# Design review: a minibinder for a bacterial NifU N-terminal domain protein

The target is a bacterial protein containing a NifU N-terminal domain, a family associated with iron–sulfur cluster assembly.

Target sequence: MVHKFQTYGKKERMGYPVMQESSDILMGTVREYAEAEKEEVYGEKLFDLNREPTLMGRMENPTSSGIITGHCGETMEIYLRIEGERIEEISFFSDGCASSLACGSVAAELARGKNIDDAAAIEGDTILMVLKGLTEEETHCAYLAAEALHAAIHNWMLRQ

The starting binder has 63 residues and forms two helices: MTAKERALRFIETRMQRFAQFADANLARSRERGAEPETLEFIEDFFLDVQEGLKRLKRDTEAR

In silico complex, binder last:
């Protein structure tokens, strides 16, 4: 980022959060989040992914899907279209809170375009390293998303 | 390798990695001073996931 960013600059210093700028992004880590880069920047960037329509939604005729209901009754659904052992399309749906939506979106973005073996290596910790700002109680949402992804992969394996 | 065998290996890998991961996450939360109620919630969630994986393994073996 974001630079800035808040934090940005180099950010360093910079312990206090700087909210706003938008333009920066997700990147690569880019320079980005910069801000926040450090960590706060990543968190902001990734919460915005919860609102991307192309990754949230139930897929028609998926190759496979996984649905996990968590301890509090939250449901996480992951849908995969797989060709040649590569995830060509992925989407998620959740009836949970903002943290569930963020985790589902991150899981989907991390898995998109990967072969099955690489996607199978995505864990709850992988998602937590990308998302910042979750409370200790909210960390289960990352595991729920990872488990739903793993369930979708498992179901695909059984059809082979 | 058959589809069933591949799926079972995947489940076994998931069970092993999840157990290690759950232990590390709980230890980290204790170190950060999480309240007992929060630790119990996290622990209960991990136990539910582990039970679900055991059930999935049994169901896959029975296919």
């Amino acid at each position: 980022m974001v630079h800035k960013f808040q934090t940005y600059g180099k950010k360093e210093r910079m312990g206090y959060p700087v909210m706003q700028e938008s333009s920066d992004i997700l990147m690569g880590t880019v320079r980005e989040y910069a801000e926040a880069e450090k960590e706060e920047v990543y968190g902001e960037k990734l919460f915005d992914l919860n609102r991307e329509p192309t990754l949230m939604g139930r897929m028609e005729n998926p190759t496979s899907s996984g649905i996990i209901t968590g301890h509090c009754g939250e449901t996480m659904e992951i849908y995969l279209r797989i060709e040649g052992e590569r995830i060509e399309e992925i989407s998620f749906f959740s009836d949970g809170c903002a943290s569930s939506l963020a985790c589902g979106s991150v899981a989907a973005e991390l898995a998109r375009g990967k072969n099955i073996d690489d996607a199978a290596a995505i864990e709850g910790d992988t998602i937590l390293m990308v998302l910042k700002g979750l409370t200790e109680e909210e960390t289960h949402c990352a595991y729920l998303a990872a488990e739903a992804l793993h369930a979708a992969i498992h179901n695909w394996m059984l059809r082979q | 390798m058959t589809a069933k065998e591949r799926a079972l290996r995947f489940i076994e890998t998931r069970m092993q990695r999840f157990a290690q991961f759950a232990d590390a996450n709980l230890a980290r939360s204790r170190e950060r001073g999480a309240e007992p109620e929060t630790l119990e919630f996290i622990e209960d969630f991990f136990l539910d996931v582990q039970e679900g994986l055991k059930r999935l393994k049994r169901d896959t073996e029975a296919r």

The site lies mostly on the target's C-terminal helices. It mixes nonpolar side chains (A120, I153, M157, L158) with histidines and acidic residues, including E123, D125, E136 and E147. All structures and binding outcomes here are computational estimates, and none has been measured.

Each round makes one or more swaps in the baseline, the best binder so far, which at first is the starting design.

## Round 1: V49I

The binder bearing V49I is predicted to stick to the target better than the baseline. On the binder's second helix, both valine and isoleucine rest against target E147. The extra carbon may fill that space more snugly, although the pose also shifts and binder F41 leaves target C72. V49I joins the baseline.

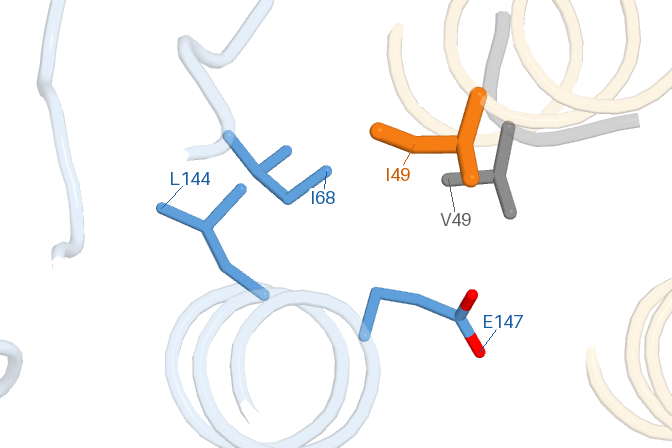
V49I near target I68, L144 and E147, with the old side chain gray, the new one orange and target residues blue. Here and below, any dashes link polar atoms that lie close in one sampled model; the text counts only contacts that most of the models share.

## Round 2: D44E

When D44E is modeled, the stability of the complex is essentially unaffected. The second-helix aspartate only grazes target H71, whereas the longer glutamate hydrogen-bonds to it, and binder F41 regains target C72. The new bond may only repay the cost of ordering a flexible side chain. The baseline keeps D44.

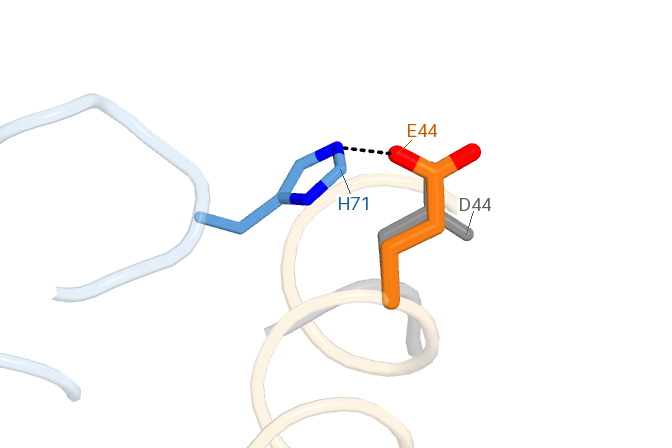
D44E beside target H71.

## Round 3: R6I

When R6I is applied, binding is expected to weaken sharply. Binder R6, early in the first helix, forms salt bridges with target E85 and D117 and lies against W156 and M157. Isoleucine has neither the charge nor the reach, which probably explains why the variant cannot be placed reliably. R6 stays.

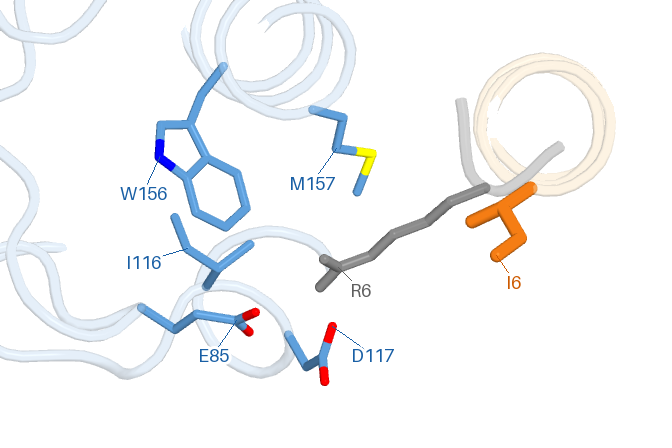
R6I overlaid on the baseline pose, with target E85, I116, D117, W156 and M157.

## Round 4: F10M

Predicted affinity for the F10M variant drops steeply. The binder's first-helix phenylalanine nestles among target A120, H150, I153, H154 and M157. Methionine keeps all but H150, yet the pose moves, and binder F18 and F21 lose target E147 and Y143, respectively. A flexible chain seems a poor substitute for the flat ring, so F10 is retained.

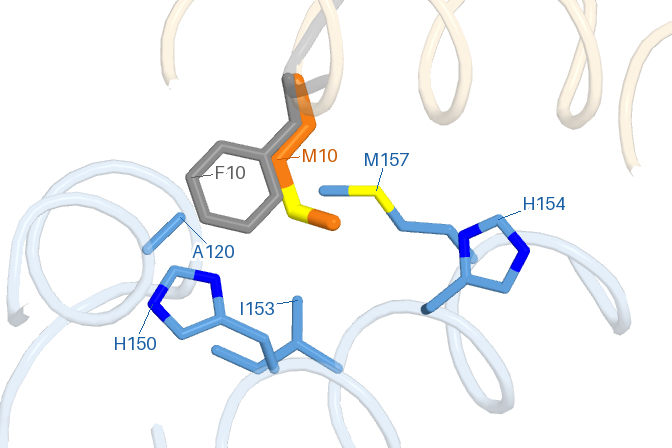
F10M in the variant's pose, among target A120, H150, I153, H154 and M157.

## Round 5: D44L and L56Y

In the variant with D44L and L56Y, the computed interaction with the target is greatly weakened. Both swaps are on the second helix. Leucine 44 loses the aspartate's faint touch on target H71, while tyrosine 56 keeps target H154 and adds A151. The bulkier ring may force the accompanying pose shift, but the two effects cannot be separated. Neither swap is kept.

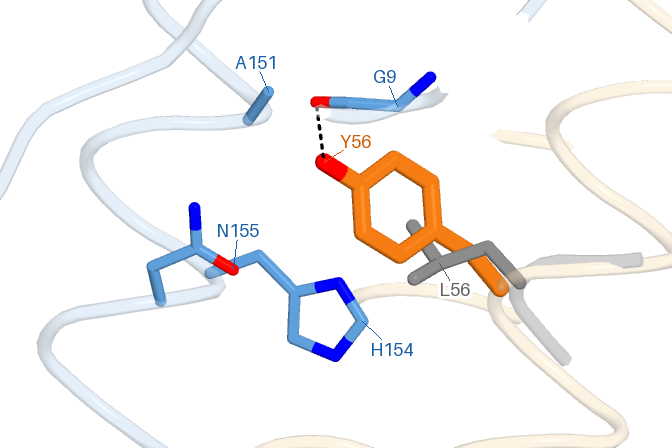
L56Y near target G9, A151, H154 and N155.

## Round 6: F10L and R63Q

The binder bearing F10L and R63Q is predicted to hold the target far less well than the baseline. Leucine 10 reaches only target A120 and M157, and glutamine at the binder's C-terminus nearly loses target L158. The pose shifts, with the same losses at binder F18 and F21 as in round 4. That points toward F10L, though R63Q may contribute. Both are dropped.

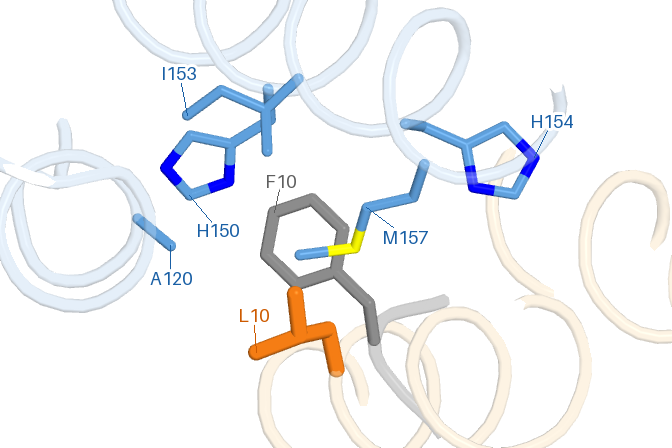
F10L with target A120, H150, I153, H154 and M157.

## Round 7: F46L

When F46L is modeled, the complex is strongly destabilized. Binder F46, on the second helix, leans on target Y143, and the leucine variant finds no dependable pose. Ring-against-ring packing may matter here, or the phenylalanine may also brace the binder's own helices. F46 remains.

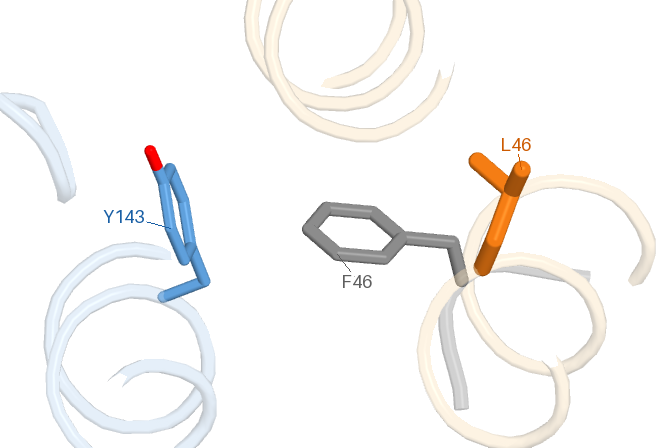
F46L overlaid on the baseline pose, beside target Y143.

## Round 8: R14L and S29G

When R14L and S29G are applied, the predicted hold on the target weakens greatly. In the baseline's first helix, R14 forms a salt bridge with target E147 and rests on H150, while S29 hydrogen-bonds to target E136. The swaps remove both polar groups, and glycine can also loosen a helix. No reliable complex emerges, and either swap could be responsible. The baseline is unchanged.

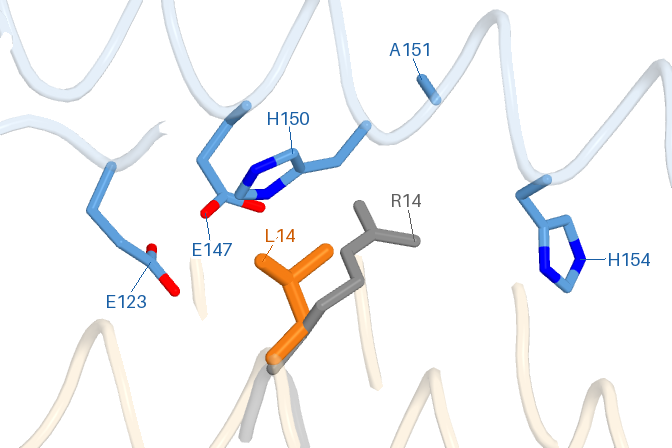
R14L overlaid on the baseline pose, with target E123, E147, H150, A151 and H154.

## Round 9: F10R

Predicted affinity for the F10R variant falls a long way, and its placement on the target is uncertain. Arginine would bring a charge into the partly nonpolar pocket around target A120, I153 and M157, where shedding its water is likely costly. The swap is discarded.

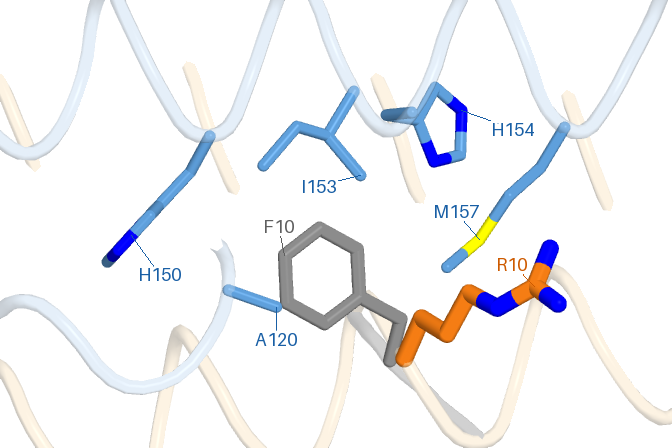
F10R overlaid on the baseline pose, among target A120, H150, I153, H154 and M157.

## Round 10: F10I

In the F10I variant, the modeled interaction is much weaker. Like leucine, isoleucine touches only target A120 and M157. In the shifted pose binder R14 gains polar links to target E123 and H150, but these apparently cannot replace the ring's packing. Hydrophobicity alone seems insufficient, and F10 stays.

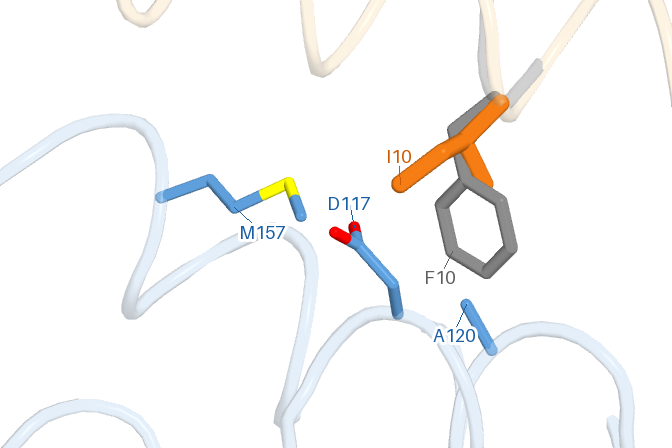
F10I in the variant's pose, with target D117, A120 and M157.

## Round 11: I11M

The binder bearing I11M is predicted to stick less well than the baseline. Either side chain at this first-helix position touches target H154. The pose changes, bringing binder A19, A22 and D23 against target F5, but these contacts do not explain the decline. I11 is kept.

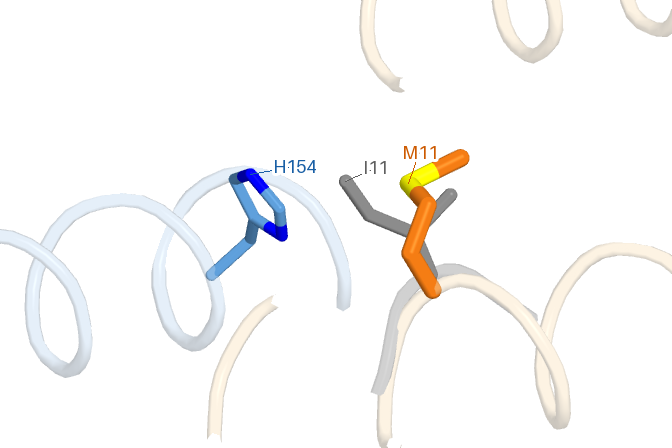
I11M in the variant's pose, beside target H154.

## Round 12: R14E

When R14E is modeled, the complex is severely destabilized and has no trustworthy pose. The swap puts a negative charge where binder R14 pairs with target E147, so attraction plausibly becomes repulsion. Together with round 8, this suggests that the position needs its positive charge. R14 stays.

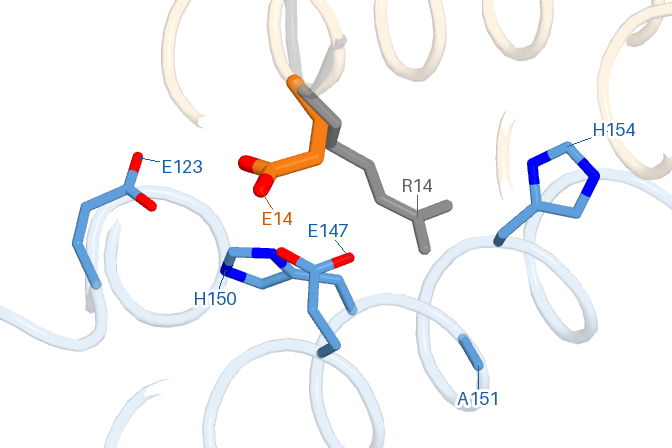
R14E overlaid on the baseline pose, with target E123, E147, H150, A151 and H154.

## Round 13: F21V

When F21V is applied, binding is expected to persist about unchanged. Binder F21, midway along the first helix, lies against target E123, D125 and Y143. Valine keeps only Y143, while the pose adjusts and binder D48 settles against target H71. The ring apparently gains little from its acidic neighbors. The swap is not adopted.

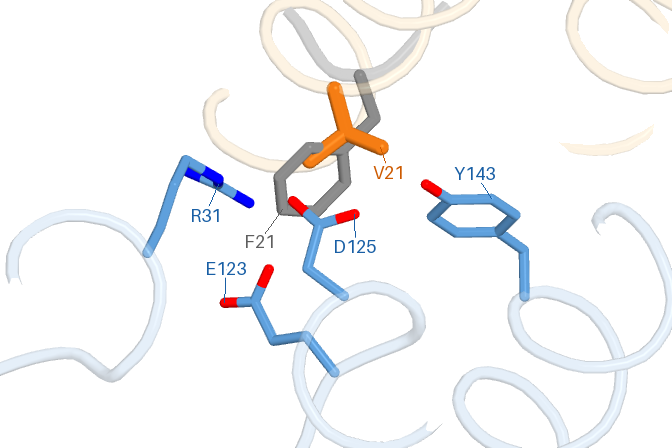
F21V near target R31, E123, D125 and Y143.

## Round 14: F10Y

Predicted affinity for the F10Y variant goes down markedly. Tyrosine keeps all the phenylalanine's partners and adds a hydrogen bond to target H150. However, the pose shifts and binder F18 loses target E147, as it does with methionine, leucine or isoleucine at position 10. The pocket may not fit even an added hydroxyl without displacing the helix. The baseline keeps F10.

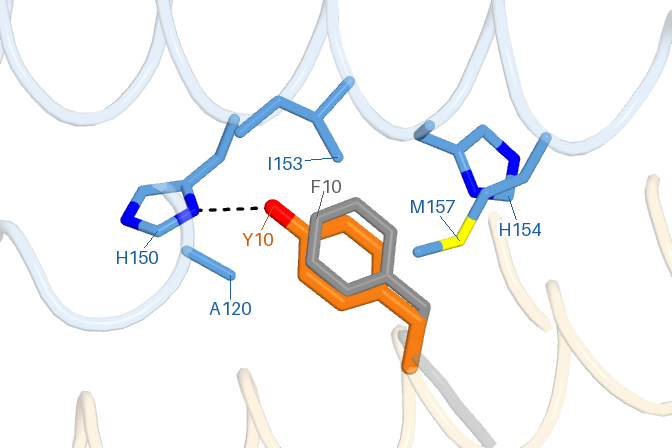
F10Y in the variant's pose, among target A120, H150, I153, H154 and M157.

## Round 15: N25H

In the N25H variant, the computed interaction is strengthened. The first-helix asparagine scarcely reaches target T139 and Y143, whereas histidine packs against and hydrogen-bonds to both. A larger polar ring seems to close this gap. As the pose adjusts, binder R28 gains a salt bridge with target D125, and binder F21 leaves target Y143. N25H is carried forward.

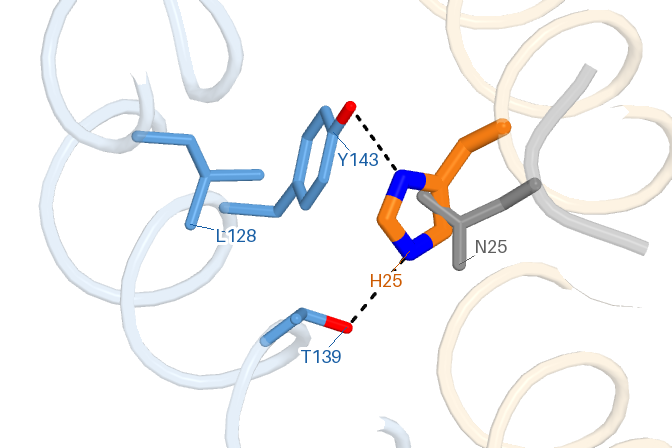
N25H with target L128, T139 and Y143.

## Round 16: F21Q and I42Q

The binder bearing F21Q and I42Q is predicted to grip the target better than the baseline. Glutamine 21 keeps the contacts with target E123 and D125, regains Y143, and hydrogen-bonds to the backbone of G124 and D125. On the second helix, I42 only brushes target E136 and T139, while glutamine bonds to both the side chain and backbone of E136.

Amides plausibly suit these polar patches better than hydrocarbons do, but the pose also shifts and neither swap is tested alone. Both join the baseline.

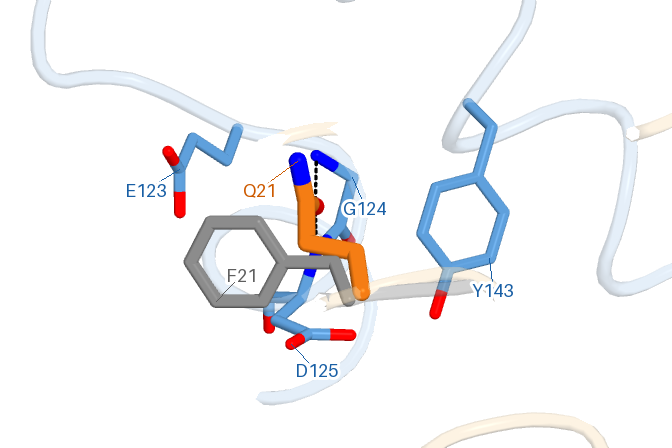
F21Q in the variant's pose, with target E123, G124, D125 and Y143.

## Round 17: R17K and F41M

When R17K and F41M are modeled, the complex is destabilized. On the first helix, the shorter lysine loses arginine's salt bridge with target E123. On the second, methionine trades the ring's contacts with target H3, C72 and H140 for E137. The pose shifts, also breaking the salt bridges from binder R6 and R14 to target E85 and E147. Either swap could be the cause, and neither is kept.

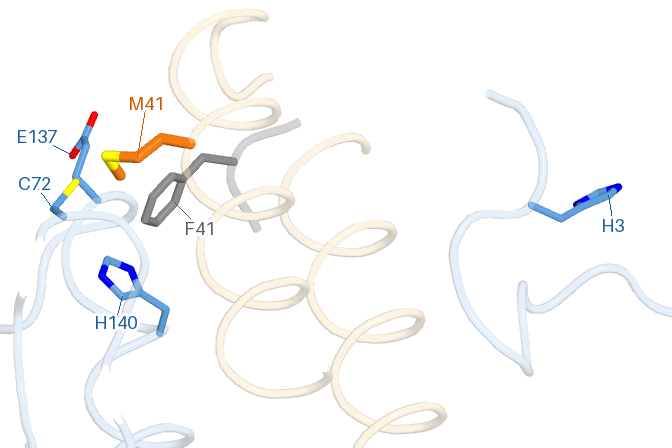
F41M near target H3, C72, E137 and H140.

## Round 18: A7H

When A7H is applied, binding is expected to weaken. The first-helix alanine touches target L158, and histidine adds M157 and a hydrogen bond to H154. Meanwhile binder T60 loses its own bond to target H154, and binder R6 loses its packing on target W156 and M157. The larger side chain seems to gain contacts at its neighbors' expense. A7 stays.

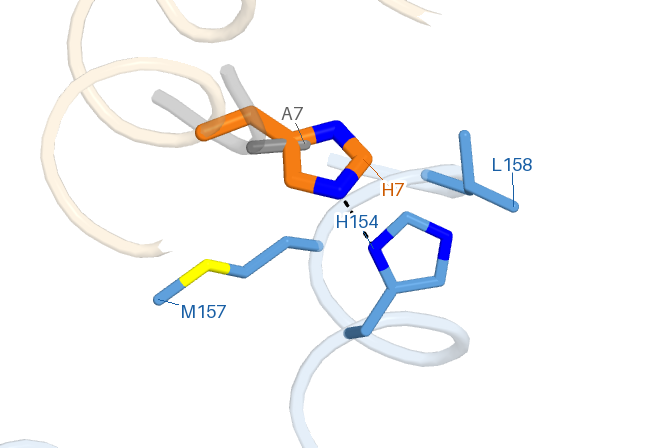
A7H with target H154, M157 and L158.

## The resulting design

The best design is the baseline from round 16, carrying F21Q, N25H, I42Q and V49I. Its interface is modeled with confidence, and its predicted binding is far better than the starting design's.

Final sequence: MTAKERALRFIETRMQRFAQQADAHLARSRERGAEPETLEFQEDFFLDIQEGLKRLKRDTEAR

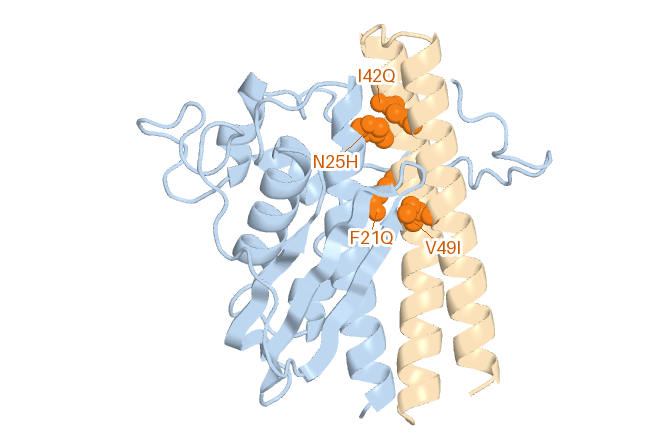
The final complex, with the target pale blue, the binder pale orange and the side chains changed from the start as orange spheres.

## What this target wants

The predictions favor phenylalanine at binder position 10, in the pocket formed by target A120, H150, I153, H154 and M157. They also favor arginines at binder positions 6 and 14, facing target E85 and E147, and phenylalanine at 46 against target Y143. Binder R17 and F41 are worth preserving, though they are only changed together.

The modeled gains come from isoleucine at binder position 49, against target E147, and from hydrogen-bonding side chains on the polar part of the site. Histidine at binder position 25 engages target T139 and Y143. Glutamines at 21 and 42, supported only as a pair, reach the target's G124–D125 backbone and E136.

The predictions argue against replacing binder F10, even with tyrosine, removing the positive charge at 6 or 14, or placing histidine at 7 or methionine at 11. An added hydrogen bond is not enough by itself, as binder positions 7, 10 and 44 show, so each new contact should be weighed against what it displaces.